# Editing a nanobody against an HPt domain, one mutant at a time

The target is an HPt domain-containing protein from the Terrabacteria group. The binder is a nanobody. Residues are numbered sequentially along each chain as shown.

Target sequence: MDREQQVKLNFLEEAEAYYDRMESALLGGRQGDGDASNLDEVLRAAHSIKGGAAMMGFTPLSRVAHRLEDFLKILRARHGLAPLATDLETLLLQGVDSLRRVNQQHRLGRVVEESWLEREVYPPLRH

Starting binder: DVQLQASGGGSVQAGGSLRLSCVASQNIFRFSVMGWYRQVPGSQRERVALITSTRTKLAGSVEGRFTISRDNAKNSIYLQMNNLKPEDSAVYYCRALSSGDYWGQGTQVTVSS

Co-folded model of the target and the binder:
């Protein structure tokens, strides 16, 4: 067994827990749906996935996490502590599903091409 | 091109049940955020239910009465509506957010009494 490959696979498995926590935070697992503390949890998770994926050589995953992180920073700056609008919540949840889609492609050992990302992943993350 | 077809609306007495269906023309549901929205004339559409790849969420006003589900093999989502109330009367729309933002045609739900 290749130790380096096992570390990379472990990362992809651990990342699923991050996606679960992001979804829980967005769907109101604590006090209220879409408050600022929940956005901070999602932002921290996106940041962790971005850095970890880059370190492991999963560049497509890191790029999607980076875009989600940028979107979250803009939302936090615009909304402060106000509840997140339902439409914005839905877009963020699609962003998390995009991370899962790319994560699954990496787990399957597939090459994730930029053209696929442009068609299937990035449109929901646009304004 | 993705087309969504919503169906299953109709008239029912308060306390009754209806099941709405939404069928997509393509196999896009596995990793899409899908949902049901409703609109009363003069109001904005409101989200009633949402389903992601792993989670569901209901609006507070329908929680405990409505259930959203997905059947990926049939490219469909469903809204099971139990214990219907007159305030549930509206046009119901399905939505898929995937590579694009797609809406179905509405289906009327009317709850009398």
């Amino acid at each position: 067994m290749d130790r380096e490959q096992q570390v990379k696979l472990n990362f992809l498995e651990e990342a699923e827990a991050y996606y679960d926590r992001m979804e829980s935070a967005l769907l109101g697992g604590r006090q209220g749906d879409g408050d600022a503390s929940n956005l901070d949890e999602v932002l921290r998770a996106a940041h962790s996935i971005k850095g970890g994926a880059a370190m492991m050589g999963f560049t497509p995953l890191s790029r999607v996490a980076h875009r989600l992180e940028d979107f979250l920073k803009i939302l936090r700056a615009r909304h402060g502590l106000a509840p997140l609008a339902t439409d914005l919540e839905t877009l963020l949840l699609q962003g998390v599903d995009s991370l899962r889609r790319v994560n699954q492609q990496h787990r399957l050992g597939r090459v994730v091409e930029e053209s696929w990302l442009e068609r299937e992943v990035y449109p929901p993350l646009r304004h | 091109d993705v087309q969504l077809q919503a169906s299953g609306g109709g008239s029912v007495q308060a306390g009754g049940s209806l099941r709405l269906s939404c069928v997509a023309s393509q196999n896009i549901f596995r990793f899409s955020v899908m949902g049901w929205y409703r609109q009363v004339p003069g109001s904005q559409r409101e989200r009633v239910a949402l389903i992601t790849s792993t989670r569901t969420k209901l609006a507070g006003s329908v929680e405990g009465r409505f259930t959203i589900s997905r059947d990926n093999a049939k490219n469909s989502i469903y809204l099971q509506m139990n214990n219907l109330k007159p305030e549930d009367s509206a046009v119901y729309y399905c939505r898929a957010l995937s590579s694009g933002d797609y809406w179905g045609q509405g289906t009327q739900v009317t709850v009398s009494s």

The structures here are computed, and so is every effect: each is a structure prediction model's judgment of the interface, with no experiment behind it.

## S32G, S53R and L58F

What happens when two binder loops change at once? In CDR1, S32 only grazes the target's Q94 and D97, and S32G removes its side chain. In CDR2, S53 hydrogen-bonds to D97 on a target helix, and S53R replaces it with a long, positive side chain. L58F enlarges a CDR2 residue with no steady target contact.

Prediction: the mutant ranks better than the starting design and becomes the current lead, carrying all three edits. R53 now forms a salt bridge with D97, though it sits near the like-charged R100. L50 gains a contact with L27, while F31 loses R101. The new charge pairing is a likely help, but the edits came together, so none can claim the credit.

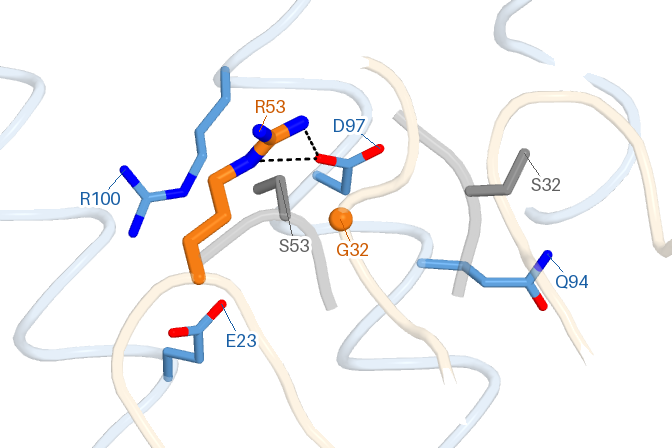
Close-up of S53R and S32G near target residues E23, Q94, D97 and R100, with the old side chains gray, the new ones orange and the target's residues blue. Here and below, any dashes link polar atoms that lie close in one sampled model; the discussion ignores those that don't recur across predictions.

## G32K, R53K and R55Y

Can lysines serve in both loops while an aromatic ring replaces an arginine? In the current lead, G32 lightly touches D97 and R53 holds its salt bridge there. R55, in CDR2, hydrogen-bonds to S24 and packs against L27.

Prediction: this mutant ranks far worse, and the lead stands. The model doesn't settle on a trustworthy placement, so there are no new contacts to read. The extra bulk of lysine in place of glycine may be one strain, but the three edits can't be separated.

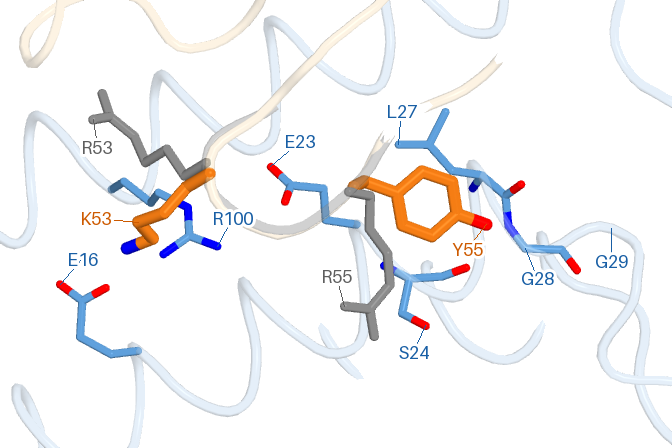
R55Y and R53K laid onto the lead's pose, near target residues E23, S24, L27 and R100.

## V33E, L50F and L97H

How much change can the binder's greasy contacts take? V33 in CDR1 packs on L93, L50 in CDR2 on L27 and L93, and L97 in CDR3 on Q94. The edits bring in an acid, a larger aromatic ring and a polar ring.

Prediction: the combination is computed to be strongly unfavorable, and the lead is unchanged. Again no dependable pose emerges. Disturbing three greasy side chains at once is a plausible cause, but which edit matters most remains open.

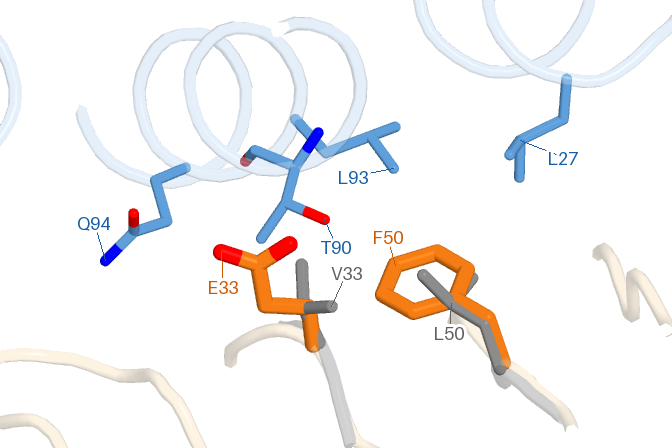
L50F and V33E laid onto the lead's pose, near target residues L27, T90, L93 and Q94.

## L50E, R55Y and K57S

What if CDR2 trades grease and positive charge for other chemistry? L50 packs on L27 and L93. R55 hydrogen-bonds to S24 and packs on L27. K57 also packs on L27 and forms a salt bridge with E89.

Prediction: far worse than the lead, which stays in place. The binding pose is too uncertain to list contacts. L50E would set a charge against leucines, while K57S gives up the positive partner of E89, so the loss is unsurprising, if not assignable to one edit.

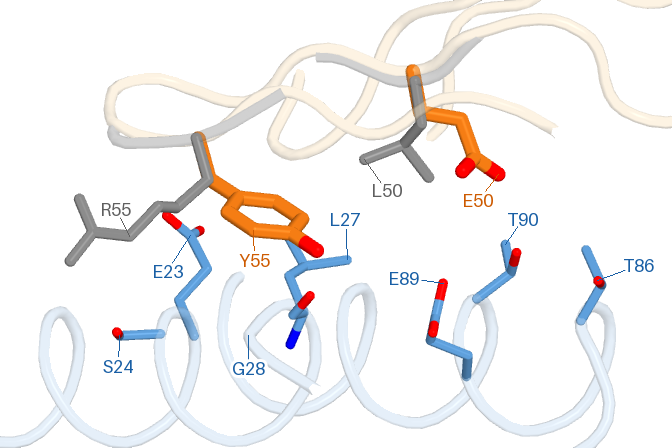
R55Y and L50E laid onto the lead's pose, near target residues E23, S24, L27, E89 and T90.

## R53A and S99R

Does the binder need its arginine in CDR2, or can CDR3 supply one instead? R53 pairs with D97, close to R100. S99, in CDR3, hydrogen-bonds to E120 and packs on it.

Prediction: moving the positive charge this way is computed to be highly unfavorable, so the lead keeps R53 and S99. A53 only grazes D97. R99 still packs on E120, with no salt bridge seen, and F31 regains R101. Losing the charge pairing with D97 probably hurts, though S99R may contribute.

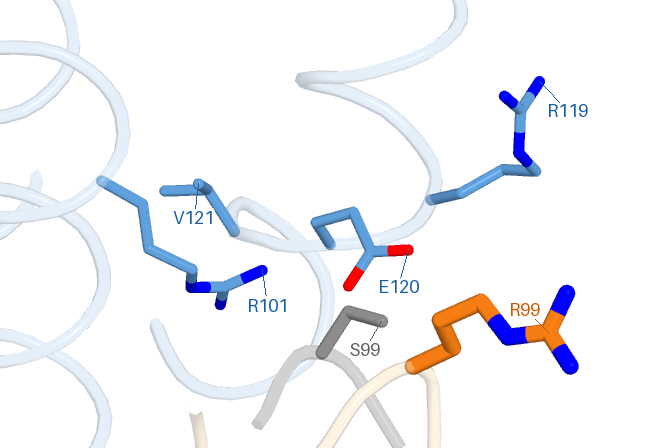
Close-up of S99R near target residues R101, R119, E120 and V121.

## G32N, R55K and S99H

Can three modest-looking swaps share the work? G32 lightly touches D97, R55 hydrogen-bonds to S24 and packs on L27, and S99 hydrogen-bonds to E120. R55K keeps the positive charge, while G32N and S99H add larger polar groups.

Prediction: the mutant falls far behind the lead, which carries on unaltered. No reliable pose is found, and the contacts don't explain why. Keeping the charge at position 55 is not enough to rescue this combination.

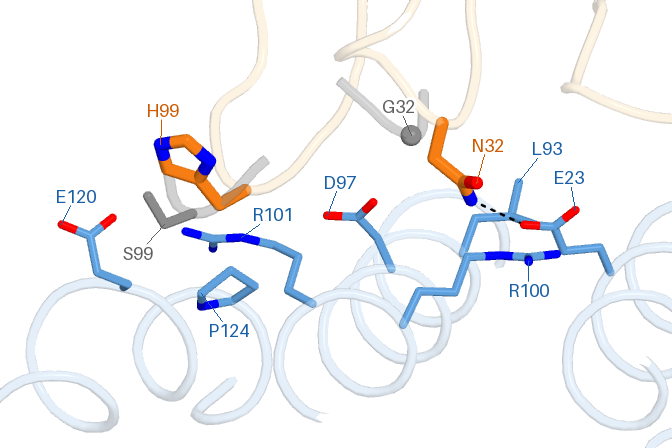
Close-up of S99H and G32N near target residues L93, D97, R101 and E120.

## V33E and T52H

What does V33E do in different company? V33 still packs on L93. T52, in CDR2, hydrogen-bonds to E23 and packs on E23 and L93, and T52H gives it a larger ring.

Prediction: this pair ranks better, and both edits join the lead. E33 hydrogen-bonds to T90 and packs on it. H52 reaches E23, L27, L93 and D97, with a hydrogen bond to D97. R53 gains a salt bridge with E23, while L50 loses L93, T54 loses E23 and R55 loses its bond to S24. The wider reach of histidine may help, but the pair isn't separated.

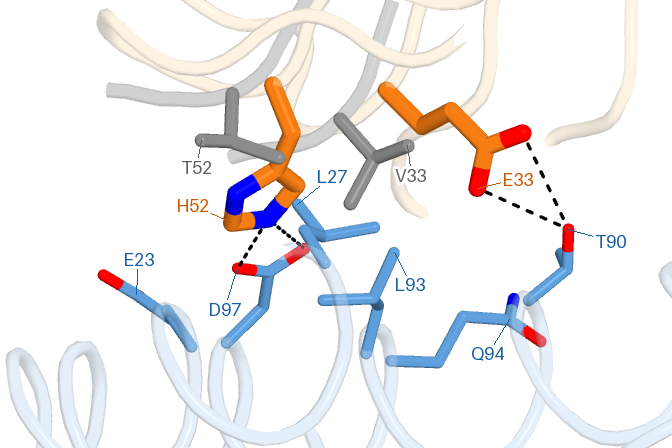
Close-up of T52H and V33E near target residues E23, L27, T90, L93 and D97.

## E33Q and T54H

Is a charge needed at position 33, or only polarity? E33 hydrogen-bonds to T90 and packs on it. E33Q keeps a similar size but is neutral. T54H changes a CDR2 residue that has no steady target contact.

Prediction: computed to be favorable, so the lead takes up Q33 and H54. Q33 hydrogen-bonds to the backbone of T90 and packs on both T90 and L93. F31 now packs on D97, R100 and R101. In exchange, H52 loses its packing on L93 and D97, and L97 loses T90. A neutral polar side chain plausibly suits this mixed spot, while H54 still makes no steady contact.

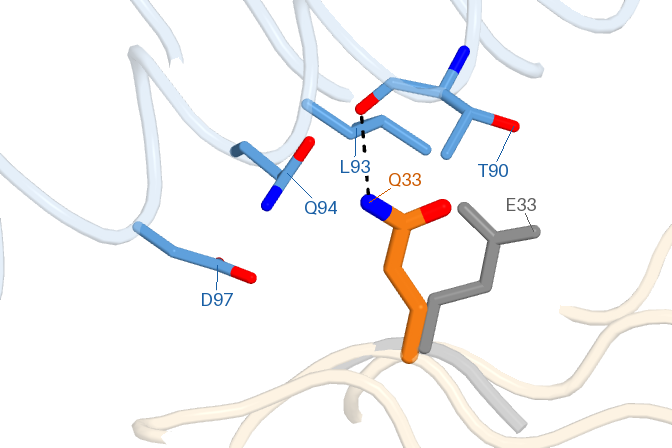
Close-up of E33Q near target residues T90, L93, Q94 and D97.

## H52T and F58Y

Could the smaller threonine return at position 52? H52 packs on E23 and L27 and hydrogen-bonds to D97. F58 merely brushes Q31, and F58Y adds a hydroxyl to its ring.

Prediction: a large drop, leaving the lead as it was. T52 hydrogen-bonds to E23 but no longer reaches L27 or D97. Y58 has no steady contact. R53 regains D97 and L97 regains T90, yet F31 loses all three of its partners. The smaller side chain at 52 is a likely weakness, though F58Y came with it.

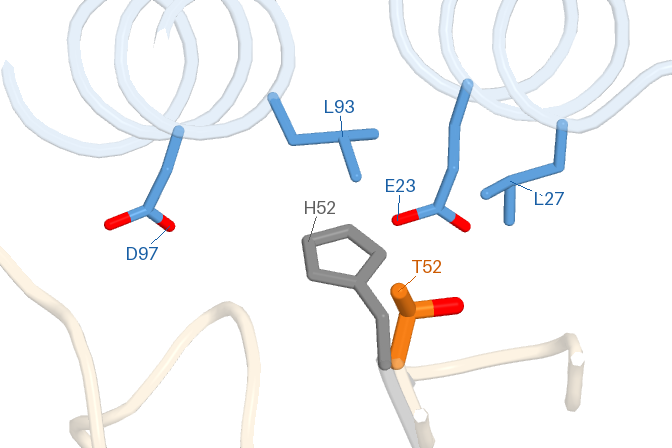
Close-up of H52T near target residues E23, L27, L93 and D97.

## Q33V and H52T

And if both positions go back to their starting residues? Q33 hydrogen-bonds to the backbone of T90 and packs on T90 and L93. H52 touches E23 and L27 and hydrogen-bonds to D97.

Prediction: the double reversal ranks far worse, and the lead keeps Q33 and H52. V33 packs only on L93, while T52 bonds to E23 and packs on E23 and L93. R47, L50 and R53 each gain a contact, but F31 again loses D97, R100 and R101. Valine can't replace glutamine's side-chain hydrogen bond, a probable part of the loss.

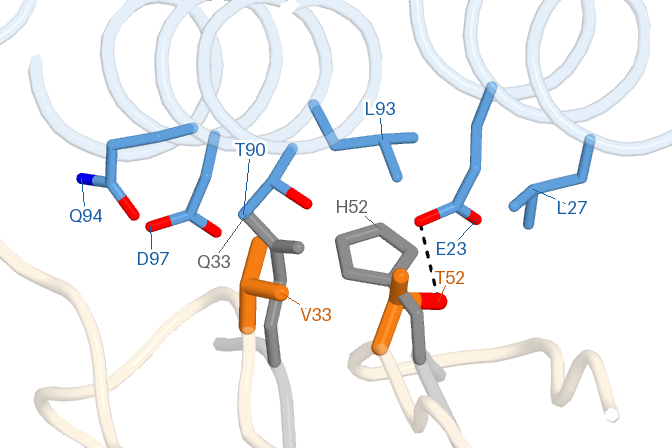
Close-up of H52T and Q33V near target residues E23, L27, T90, L93 and D97.

## R53D and K57R

Does the sign of the charge matter at 53, and the shape of the charged group at 57? R53 pairs with E23 and packs on R100 despite the like charge. K57 hydrogen-bonds to the backbone of L26, packs on L27, R30 and Q31, and pairs with E89.

Prediction: computed to be very unfavorable, with no change to the lead. The pose is not dependable enough to show contacts. R53D would face E23 with a matching negative charge, a reasonable suspect, but K57R isn't cleared.

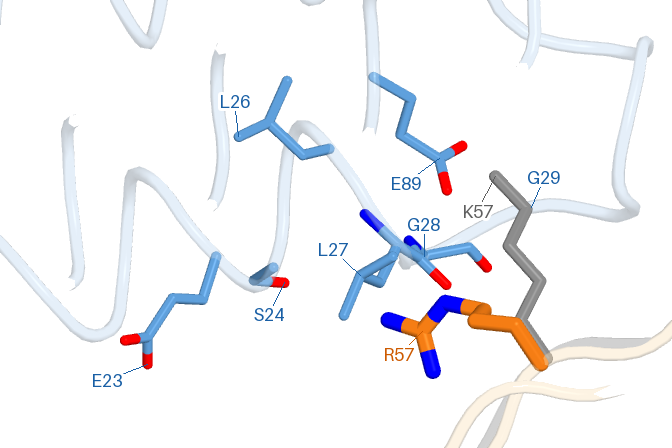
K57R laid onto the lead's pose, near target residues L26, L27, G29 and E89.

## L50Q and S99H

Will a neutral polar residue do where L50 sits? L50 packs on L27 from CDR2. S99 now makes only light contact with R101 and E120.

Prediction: the mutant ranks far worse, so L50 and S99 remain. Q50 has only slight contact with L27, E89 and L93, and H99 touches the same residues as S99 did. R53 picks up D20, while F31 loses R100. Glutamine's polarity is a poor match for a leucine contact, which may explain some of the drop.

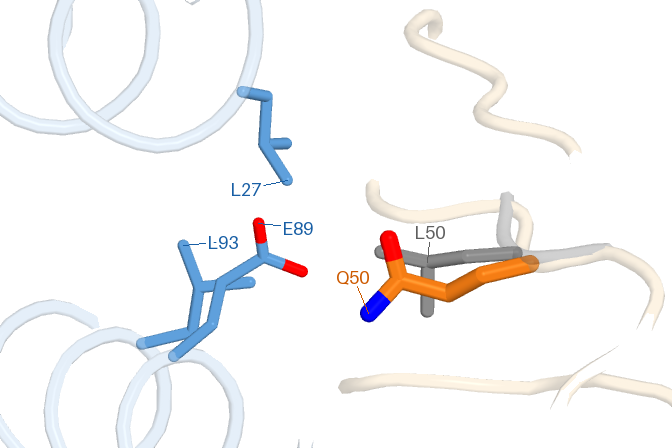
Close-up of L50Q near target residues L27, E89 and L93.

## F31Y and S99T

Does one more hydroxyl on the CDR1 ring matter? F31 packs on D97, R100 and R101. S99T adds a little bulk to a residue that lightly touches R101 and E120.

Prediction: the mutant ranks about level with the lead, which is retained. Y31 shows no steady target contact, and T99 behaves much as S99 did. The contacts don't explain how the ranking holds while the ring's packing disappears.

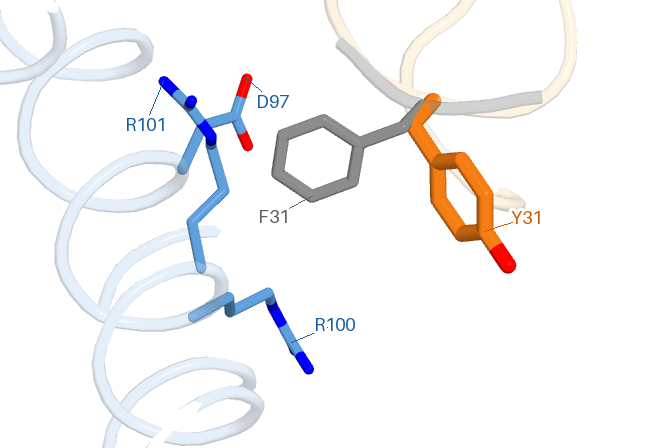
Close-up of F31Y near target residues D97, R100 and R101.

## Q33G and R55Y

Can position 33 do without a side chain while 55 becomes aromatic? Q33 holds the backbone of T90 and packs on T90 and L93. R55 packs on E23, S24 and L27 and forms a salt bridge with E23.

Prediction: worse than the lead, which goes forward unchanged. G33 only brushes D97. Y55 packs on E23, S24, L27 and G28 and hydrogen-bonds to S24, but an uncharged ring can't form the salt bridge. F31 also loses its three partners. Glycine's missing side chain is a likely cost, but the two edits aren't isolated.

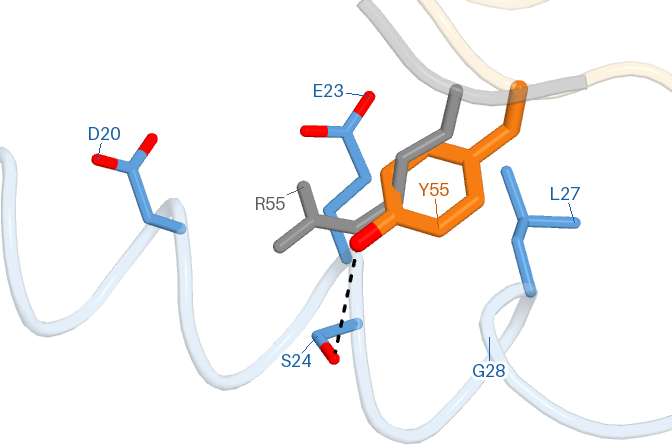
Close-up of R55Y near target residues D20, E23, S24, L27 and G28.

## F31L and R55V

Are plain greasy side chains enough at 31 and 55? F31 packs on D97, R100 and R101, and R55 on E23, S24 and L27, with its salt bridge to E23.

Prediction: the exchange is computed to be unfavorable, and the lead holds. L31 has no steady contact, and V55 keeps only L27. R53 gains a salt bridge with D20, while L50 loses L27. Valine is shorter and uncharged, so it probably gives up too much at 55, though F31L may also count.

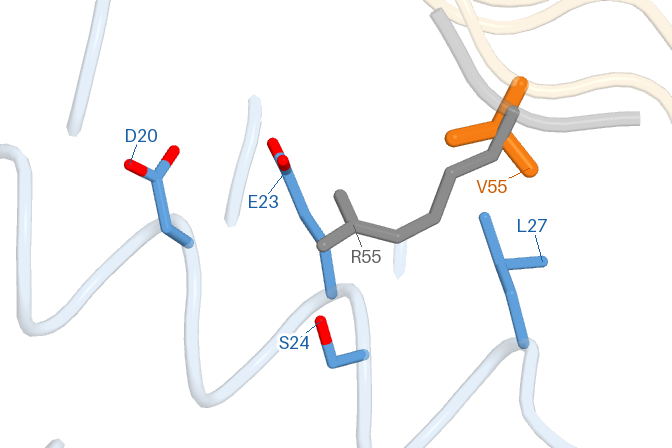
Close-up of R55V near target residues D20, E23, S24 and L27.

## R53K and F58Y

Will any positive charge do at 53? R53 pairs with E23 and packs on R100. F58 brushes Q31.

Prediction: this mutant ranks worse, so neither edit is kept. K53 retains the salt bridge with E23 and the nearby like charge of R100, but not the packing. Y58 has no steady contact, and R55 swaps its E23 contacts for a hydrogen bond to S24. Charge alone seems not to replace all that arginine offers, with F58Y a possible contributor.

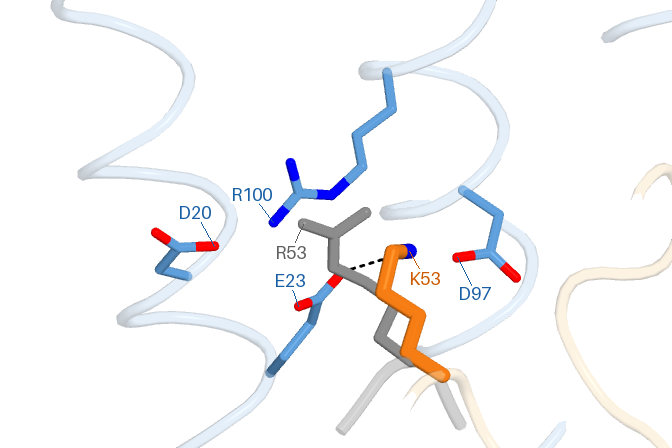
Close-up of R53K near target residues D20, E23, D97 and R100.

## The overall best

The best design is the lead that emerged from E33Q and T54H. Relative to the start, it carries S32G, V33Q, T52H, S53R, T54H and L58F.

Final binder: DVQLQASGGGSVQAGGSLRLSCVASQNIFRFGQMGWYRQVPGSQRERVALIHRHRTKFAGSVEGRFTISRDNAKNSIYLQMNNLKPEDSAVYYCRALSSGDYWGQGTQVTVSS

It is predicted to rank far better than the starting design, with a confident interface.

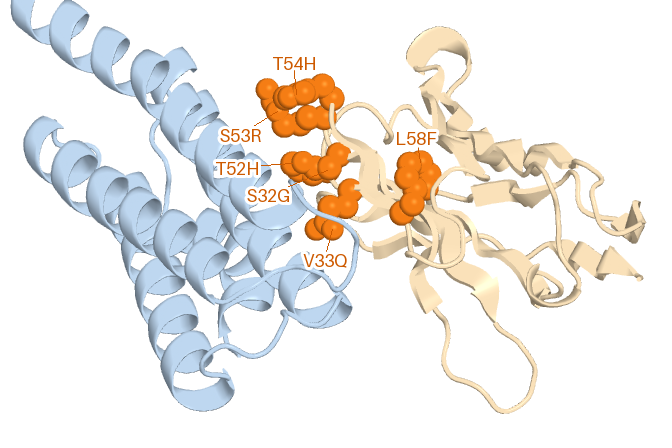
The whole final complex, with the target pale blue, the binder pale orange and the side chains that differ from the start shown as orange spheres.

## What this target wants from a binder

The predictions favor a CDR2 that mixes grease with positive charge. Position 50 wants leucine against L27: phenylalanine, glutamate and glutamine all appear only in losing mutants. Positions 53 and 55 favor arginine near the acidic E23. Lysine, alanine and aspartate at 53, and tyrosine, lysine and valine at 55, all came in combinations that lost. Lysine at 57 pairs with E89, and neither serine nor arginine has replaced it successfully.

Position 52 favors histidine, which reaches E23, L27 and D97. Position 33 favors a neutral polar side chain that can hold T90 and touch L93. Glutamine ranks best there, although glutamate also had a place in an improved mutant.

Some lessons are softer. An aromatic ring at 31 looks acceptable as phenylalanine or tyrosine, while leucine lost alongside R55V. L97 was tested only once, in a losing trio. R47 pairs with E89 in the final model but was never varied. The roles of 32, 54, 58 and 99 remain unclear.

What the predictions advise against is a polar or charged residue at 50, a negative charge at 53, and the loss of positive charge at 55 or 57. Nearly every edit traveled with others, so these are leanings to test, one residue at a time.